User: The target is a DUF1795 domain-containing protein from Acetobacteraceae.

Target sequence: MTSVANDDSSSTFLFNEGSLPADVPGTWEDQTLNVLRIRGDEEKAASLVISRDILPVGVSIPDYLESELTRLKDNLPDFELKARLPVDWADGSGEALLTRWTSEEGSMDQITTCRSAGDRRILIFTATHATPMPSGTYRTLMSIISGFRPRSPARTTN

Starting binder: MRRYDLLNVTFIFRSDDGRTRVDVYRREKDEEELVYVLDIIGDASEDEMLILAYSLAPVVLRR

This is the structural model for those sequences.
Amino acid sequence: MTSVANDDSSSTFLFNEGSLPADVPGTWEDQTLNVLRIRGDEEKAASLVISRDILPVGVSIPDYLESELTRLKDNLPDFELKARLPVDWADGSGEALLTRWTSEEGSMDQITTCRSAGDRRILIFTATHATPMPSGTYRTLMSIISGFRPRSPARTTN
Amino acid sequence: MRRYDLLNVTFIFRSDDGRTRVDVYRREKDEEELVYVLDIIGDASEDEMLILAYSLAPVVLRR
Repeated sequence: MTSVANDDSSSTFLFNEGSLPADVPGTWEDQTLNVLRIRGDEEKAASLVISRDILPVGVSIPDYLESELTRLKDNLPDFELKARLPVDWADGSGEALLTRWTSEEGSMDQITTCRSAGDRRILIFTATHATPMPSGTYRTLMSIISGFRPRSPARTTN
Repeated sequence: MRRYDLLNVTFIFRSDDGRTRVDVYRREKDEEELVYVLDIIGDASEDEMLILAYSLAPVVLRR
């Protein structure tokens, strides 16, 4: 007799390295961040942070990105939008914001973009480099971000 | 130990034995809330610490 209670899709948190059971009572929020350090041999470092969010019902990804731009403009010191640039994903298109902001600690250039991760989930990419971001660094970061590929739902390997 | 205050977000970096811990606090009114603790395996230079703080500030502000 096969148990119906063994559908693990709602009872398991999945990570790249494995899974955790989630069948304990309570509310759990997955607050995963991916933080990648990008070190050049003789260049200043860059970072790429991937964060996650849920789109409110009726909010498009362009609406979300515009709201994010407003939040950044209202909160970050000496904030400047430098450019809006296209992002060509393998399965669609989007927009990236090239921004700059300055605090007492210095000035940083950032690339911000987001894309769907299925349903109303989104991934938010934030790349950061000391001002000024060299054009080669910019192209490399944009290439990495636009190279994102959704994971295949089923794979048979042998 | 390095501390960076970016708006209402405080980042406290502690390095020990080739590891770096980052405590991230969000301040509102008279309260400080610890919102992230990150363990970074390996060293982190001052440039890398600051770049990470700038990368995380928008994430914290979104919360």

All structures and outcomes here are computed predictions, untested by experiment.

What happens to binding in the binder's Tyr54Asp/Leu61Met variant?

Expert: It is predicted to go down. In the binder's helix, Tyr54 lies against target Trp101 and Met108 and hydrogen-bonds to Ser103 and Gly106, while binder Leu61 only grazes the target. The variant has no reliable docked position, but a short, charged aspartate plausibly suits that nonpolar surface poorly. The starting design remains the incumbent.

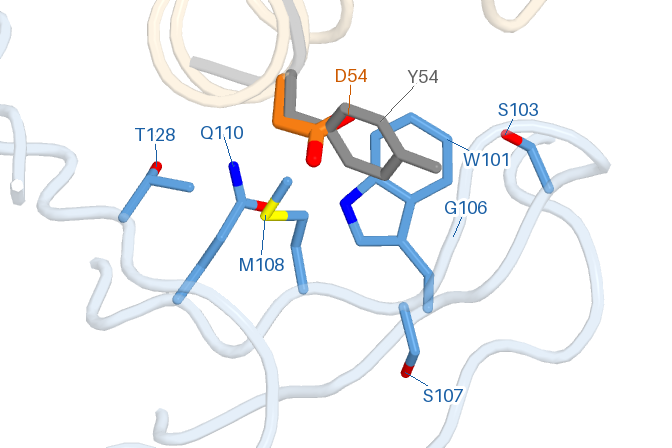
Tyr54Asp overlaid on the earlier pose, with the old side chain gray, the new one orange, and target residues, including Trp101 and Met108, blue. Only one of the repeated predictions is pictured each time, with dashes for its possible hydrogen bonds; the text counts only contacts that most of the models share.

User: Summarise the binding consequence of Tyr36Val/Ser55His.

Expert: Reduced binding is predicted, so neither replacement stays. Binder Tyr36, on a strand, rests on target Leu33, and the helix's Ser55 hydrogen-bonds to target Ser47 and Thr128. The variant cannot be placed with confidence. Histidine may crowd the serine's site, or valine may fall short of Leu33.

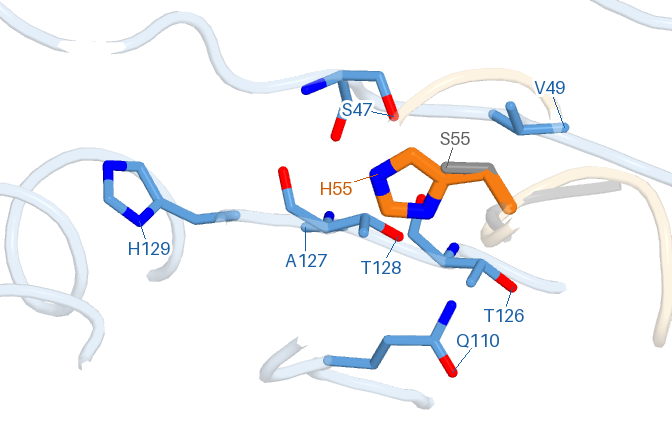
Ser55His overlaid on the earlier pose, near target Ser47, Val49 and Thr128.

User: Is Tyr54His/Leu61Glu expected to keep, gain or lose binding?

Expert: It is expected to keep it, and the incumbent stands. Binder His54 preserves the ring packing on target Trp101 and Met108 and a hydrogen bond to Ser103. Binder Glu61 adds a salt bridge to target Arg71 and a hydrogen bond to Asn75, but binder Leu7 and Leu50 lose some packing, perhaps offsetting that.

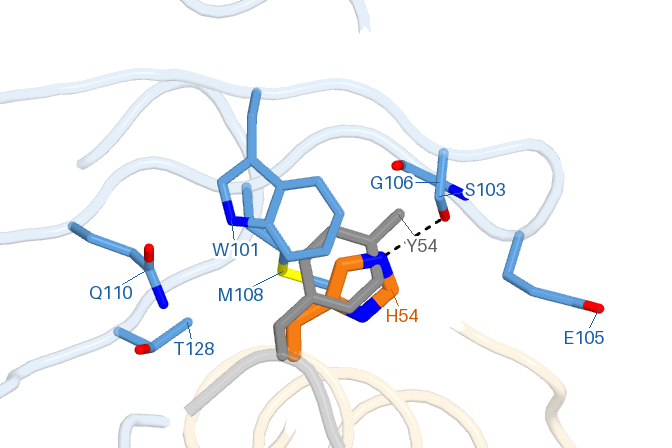
Tyr54His beside target Trp101, Ser103 and Met108.

User: Is it true, as my colleague thinks, that Leu7Phe/Glu48Asp binds more poorly than the incumbent?

Expert: No, predicted binding is comparable, and the pair is not adopted. In a binder loop, Phe7 keeps leucine's contact with target Asn75 but loses Leu76 and Pro77. The helix's shorter Asp48 retains the salt bridge to target Arg37 and drops the one to Arg39. New packing by binder Leu61 may compensate.

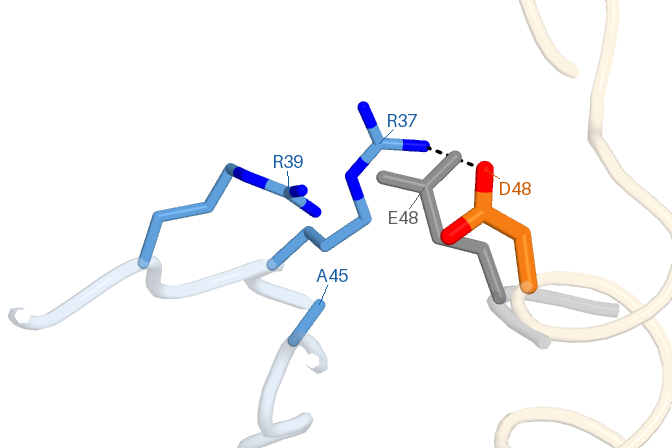
Glu48Asp with target Arg37, Arg39 and Ala45.

User: Would Leu6Ile/Tyr54Phe bind any differently from the incumbent?

Expert: No, essentially no differently in the predictions, so the incumbent stays. Binder strand position 6 still touches target Trp101. Binder Phe54 gives up tyrosine's hydrogen bonds to target Ser103 and Gly106 yet still covers Trp101 and Met108, suggesting that the ring matters more than its hydroxyl.

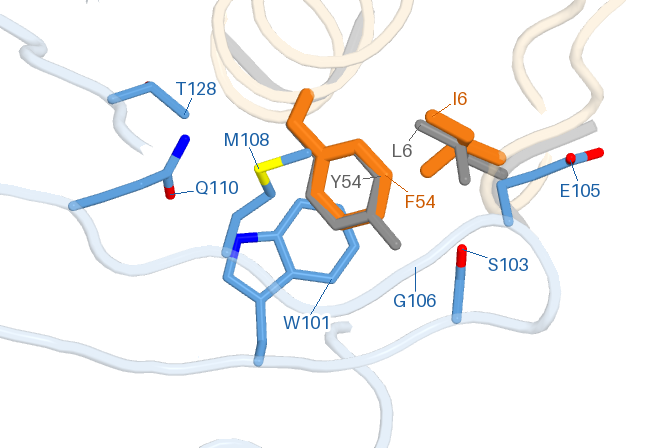
Leu6Ile/Tyr54Phe near target Trp101, Gly106 and Met108.

User: What happens to binding with Ile40Leu/Tyr54His?

Expert: It is predicted to go up, making this the incumbent. Binder His54 keeps tyrosine's contacts with target Trp101, Met108 and the Ser103 side chain. Binder strand residue 40, which skims target Arg37 as isoleucine, also brushes Val35 as leucine. These contacts do not explain the gain, and histidine brings none when paired with Leu61Glu, so neither replacement earns sole credit.

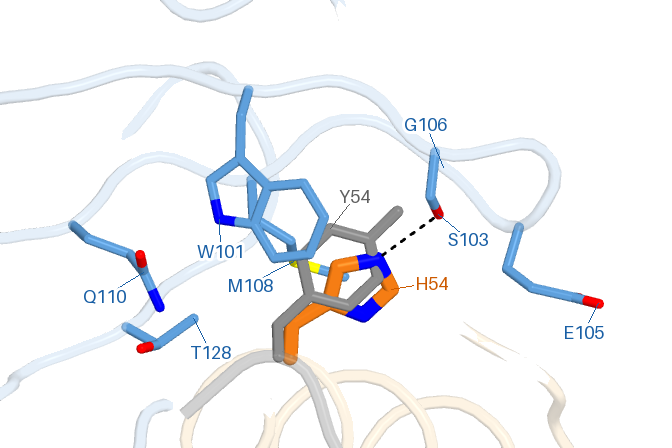
Tyr54His among target Trp101, Ser103, Met108 and Gln110.

User: Summarise what Gly42Tyr/Asp43Gln does to binding.

Expert: Predicted binding is unaltered, and the incumbent holds. In this binder loop, Tyr42 leans on target Arg37, which glycine hardly reaches. However, Gln43 loses the backbone hydrogen bonds that Asp43 makes to target Arg37 and Arg39. The gain and losses may cancel.

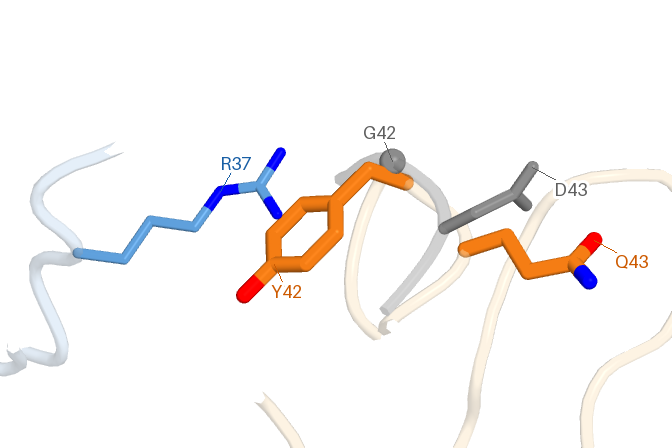
Gly42Tyr/Asp43Gln beside target Arg37.

User: Should Tyr4Ile/Ala44Ser keep, gain or lose binding?

Expert: It is predicted to gain a great deal, and becomes the incumbent. Binder Ala44, in a loop, only grazes target Arg37, whereas serine hydrogen-bonds to it. Binder strand position 4 still contacts target Glu105, which gains a salt bridge from binder Arg2. Meanwhile, binder Asp43 and Glu48 lose their bonds to Arg37. The new polar contacts may drive the improvement, but the replacements' effects cannot be separated.

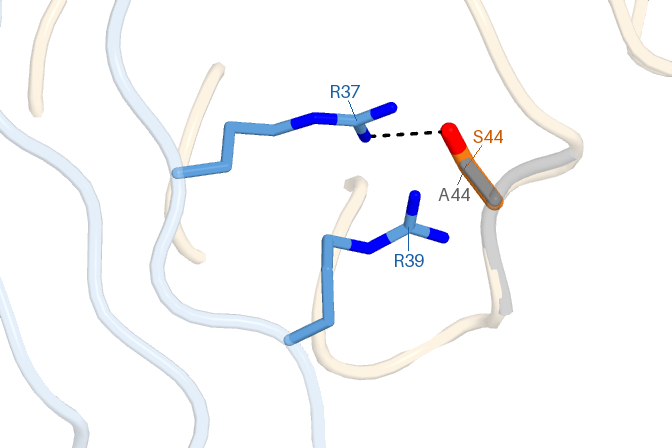
Ala44Ser with target Arg37 and Arg39.

User: My colleague thinks Ser55Thr/Pro58Lys binds more poorly than the incumbent. Is that so?

Expert: Yes, the predictions agree, and the pair is dropped. Binder Thr55 keeps serine's hydrogen bonds. Further along the helix, Lys58 retains proline's contact with target Leu72, reaches Thr112 and Thr126, and forms a salt bridge with Glu68. Added contacts do not explain a decline; possibly burying a charge costs more than they return.

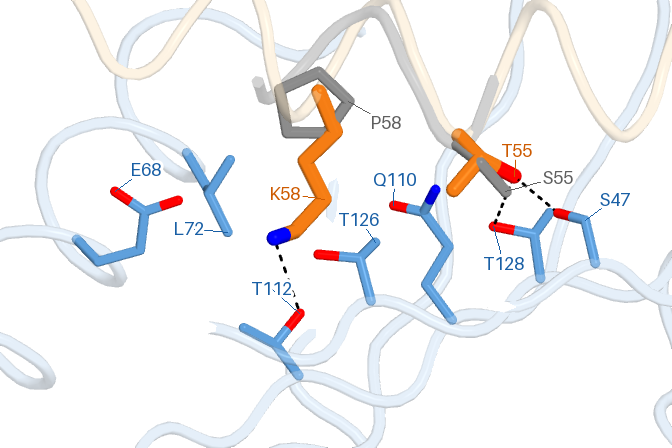
Ser55Thr/Pro58Lys near target Ser47, Glu68, Leu72 and Thr126.

User: Would Tyr36Trp/Pro58Asp change how the binder holds the target?

Expert: Yes, it is predicted to bind more weakly, so the incumbent remains. Binder Trp36 touches target Leu33 as tyrosine does. Binder Asp58 trades proline's packing on target Leu72 for a hydrogen bond to Thr126, and binder Ile41, Leu50 and His54 lose contacts. Both charged replacements at 58 accompany declines, hinting at a preference for a compact, nonpolar residue.

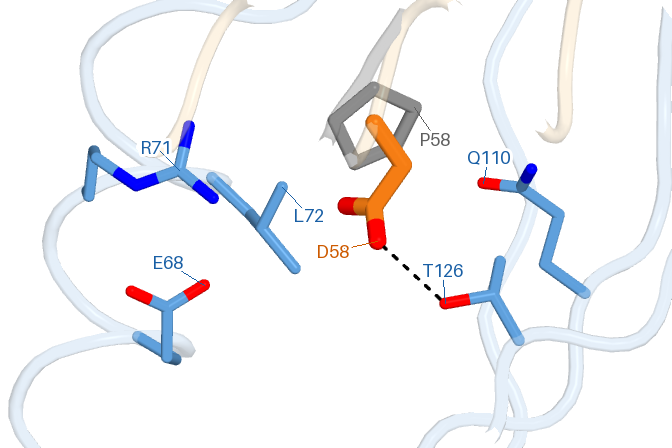
Pro58Asp with target Glu68, Leu72 and Thr126.

User: What happens to binding in the Glu48Gln/His54Ile variant?

Expert: It is predicted to fall sharply, and the variant, which has no dependable pose, is discarded. Neutral glutamine cannot reproduce binder Glu48's salt bridge to target Arg39. Branched isoleucine lacks the flat ring that binder His54 lays against target Trp101 and Met108. Either loss could contribute.

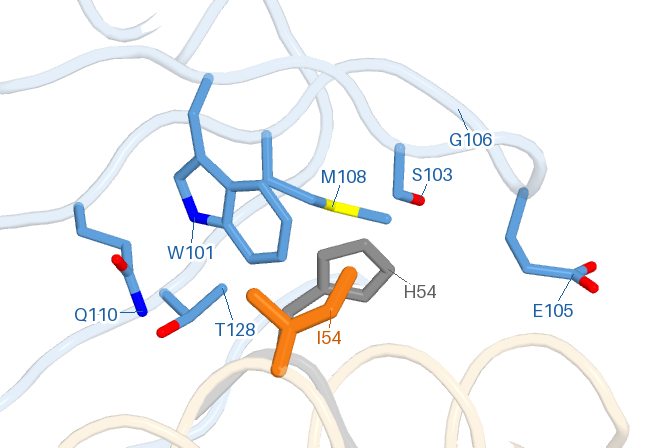
His54Ile shown with target Trp101, Ser103 and Met108.

User: Summarise the binding consequence of Leu50Ile/Ile51Val.

Expert: Essentially unaltered binding is expected, leaving the incumbent in place. In the binder's helix, the smaller Val51 lets go of target Met108, keeps Ala45, Ala46 and Thr128, and adds His129 and a backbone hydrogen bond to Ser47. Binder Ile50 stays on target Glu105 and picks up Met108, so the packing appears redistributed.

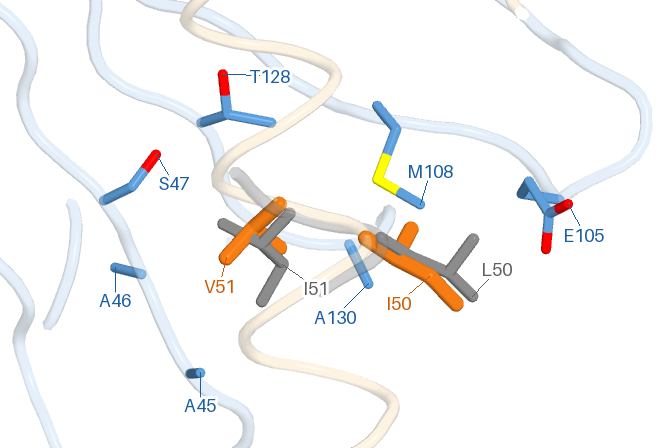
Leu50Ile/Ile51Val near target Ala45, Glu105, Met108 and Thr128.

User: Is Leu7Trp/Asp47Lys likely to keep, gain or lose binding?

Expert: It is predicted to keep it, and is not carried forward. At binder helix position 47, lysine turns a like-charge approach to target Glu42 into a salt bridge. Binder Trp7 hydrogen-bonds to target Asn75 but loses leucine's packing on Leu76 and Pro77. The charge pairing may be worth little, or be offset by lost contacts.

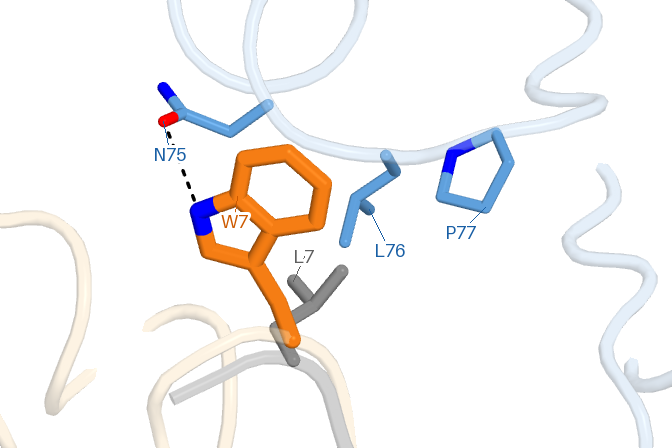
Leu7Trp beside target Asn75, Leu76 and Pro77.

User: Does Ile51Val/Ala57Ile bind more poorly than the incumbent, as my colleague thinks?

Expert: No, it is predicted to bind more strongly, and takes over as incumbent. Binder Val51 again exchanges target Met108 for His129 and a backbone hydrogen bond to Ser47, while binder Asp47 leaves target Glu42 and bonds to the Ala45 backbone. The helix's Ile57 meets target Trp101 as alanine does, but offers more nonpolar surface. That may help, since Ile51Val brings no gain alongside Leu50Ile, though no trial isolates it.

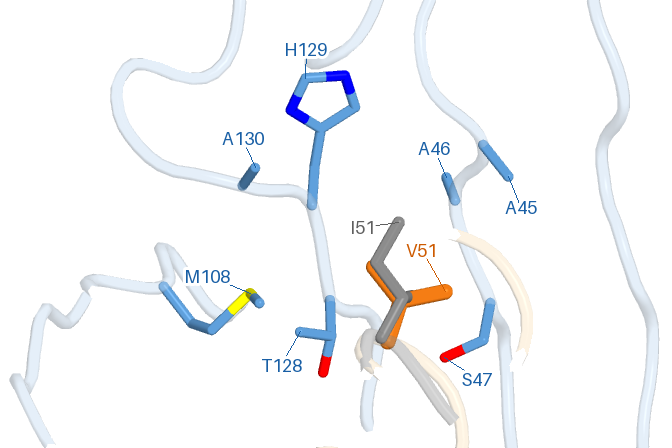
Ile51Val among target Ala45, Ser47, Thr128 and His129.

User: Would Leu6Ile/Arg14Thr bind any differently from the incumbent?

Expert: No, computed binding is about the same, so nothing is adopted. Binder Ile6 stays against target Trp101 and swaps Glu105 for Ser103, to which binder His54 also regains a hydrogen bond. Binder position 14, on another strand, makes no lasting target contact with either side chain.

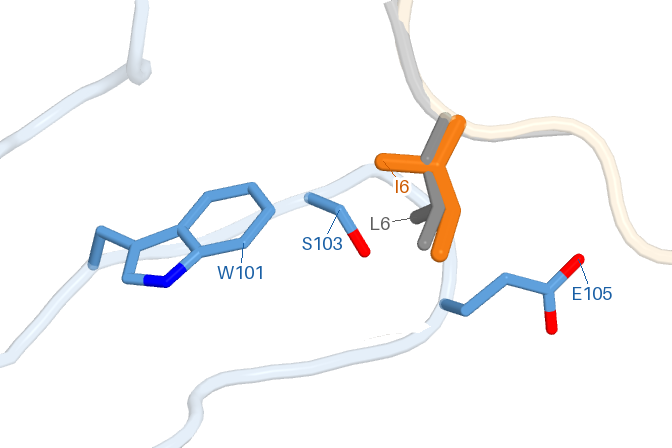
Leu6Ile with target Trp101, Ser103 and Glu105.

User: What happens to binding with Asp47Glu/Ser55Lys?

Expert: It is predicted to drop steeply, so the incumbent is kept. Binder Asp47 bonds to the target's Ala45 backbone, and binder Ser55 to target Ser47 and Thr128. With no trustworthy placement, the new contacts are unknown. Lysine, like histidine earlier, may be too large at 55, although Glu47 could share the blame.

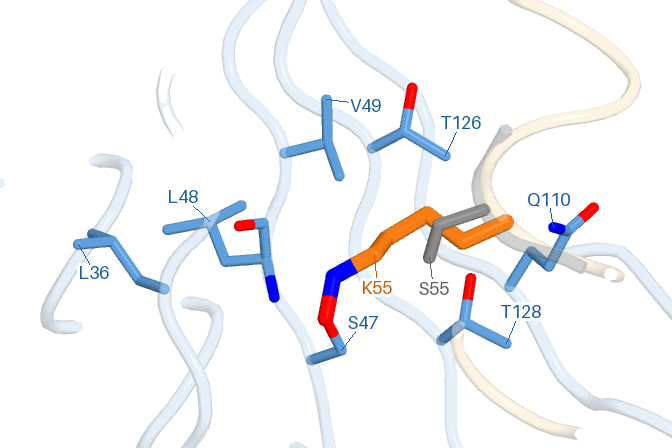
Ser55Lys shown with target Ser47, Val49 and Thr128.

User: Which design comes out best overall?

Expert: The one carrying Tyr4Ile/Ile40Leu/Ala44Ser/Ile51Val/Tyr54His/Ala57Ile. It is predicted to bind far better than the start, with a confidently modelled interface.

Final binder: MRRIDLLNVTFIFRSDDGRTRVDVYRREKDEEELVYVLDLIGDSSEDEMLVLAHSLIPVVLRR

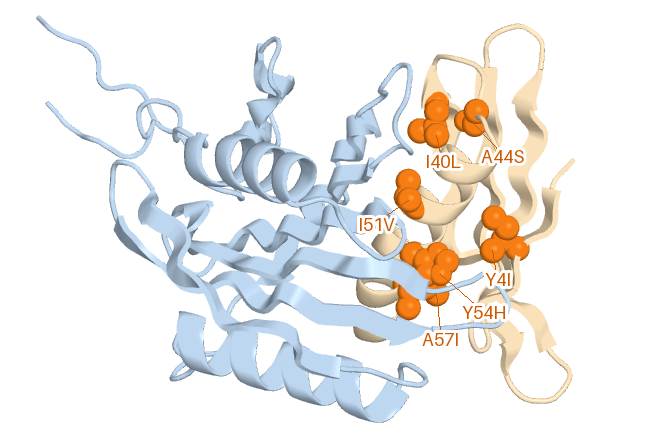
The final complex, with the target pale blue, the binder pale orange and the side chains that differ from the start as orange spheres.

User: What does this target want from a binder?

Expert: The predictions favor a helix lying across the target's strands. On it, they favor a modest aliphatic residue at binder position 51 against target Ala45 and Thr128, an aromatic ring at 54 against target Trp101 and Met108, and a small hydroxyl residue at 55 for target Ser47 and Thr128. Binder Ile57 and Pro58 supply nonpolar packing on target Trp101 and Leu72, respectively.

Around that core, the favored design uses its 43–44 loop to hydrogen-bond to target Arg37, and pairs binder Arg2, Glu48 and Arg62 with target Glu105, Arg39 and Glu68, in that order. Binder positions 6, 7 and 14 appear tolerant of the replacements tried.

Because replacements come in pairs, individual preferences are inferences, but the predictions argue against removing the ring at 54, putting a bulky residue at 55 or placing a charge at 58, even one that forms a salt bridge.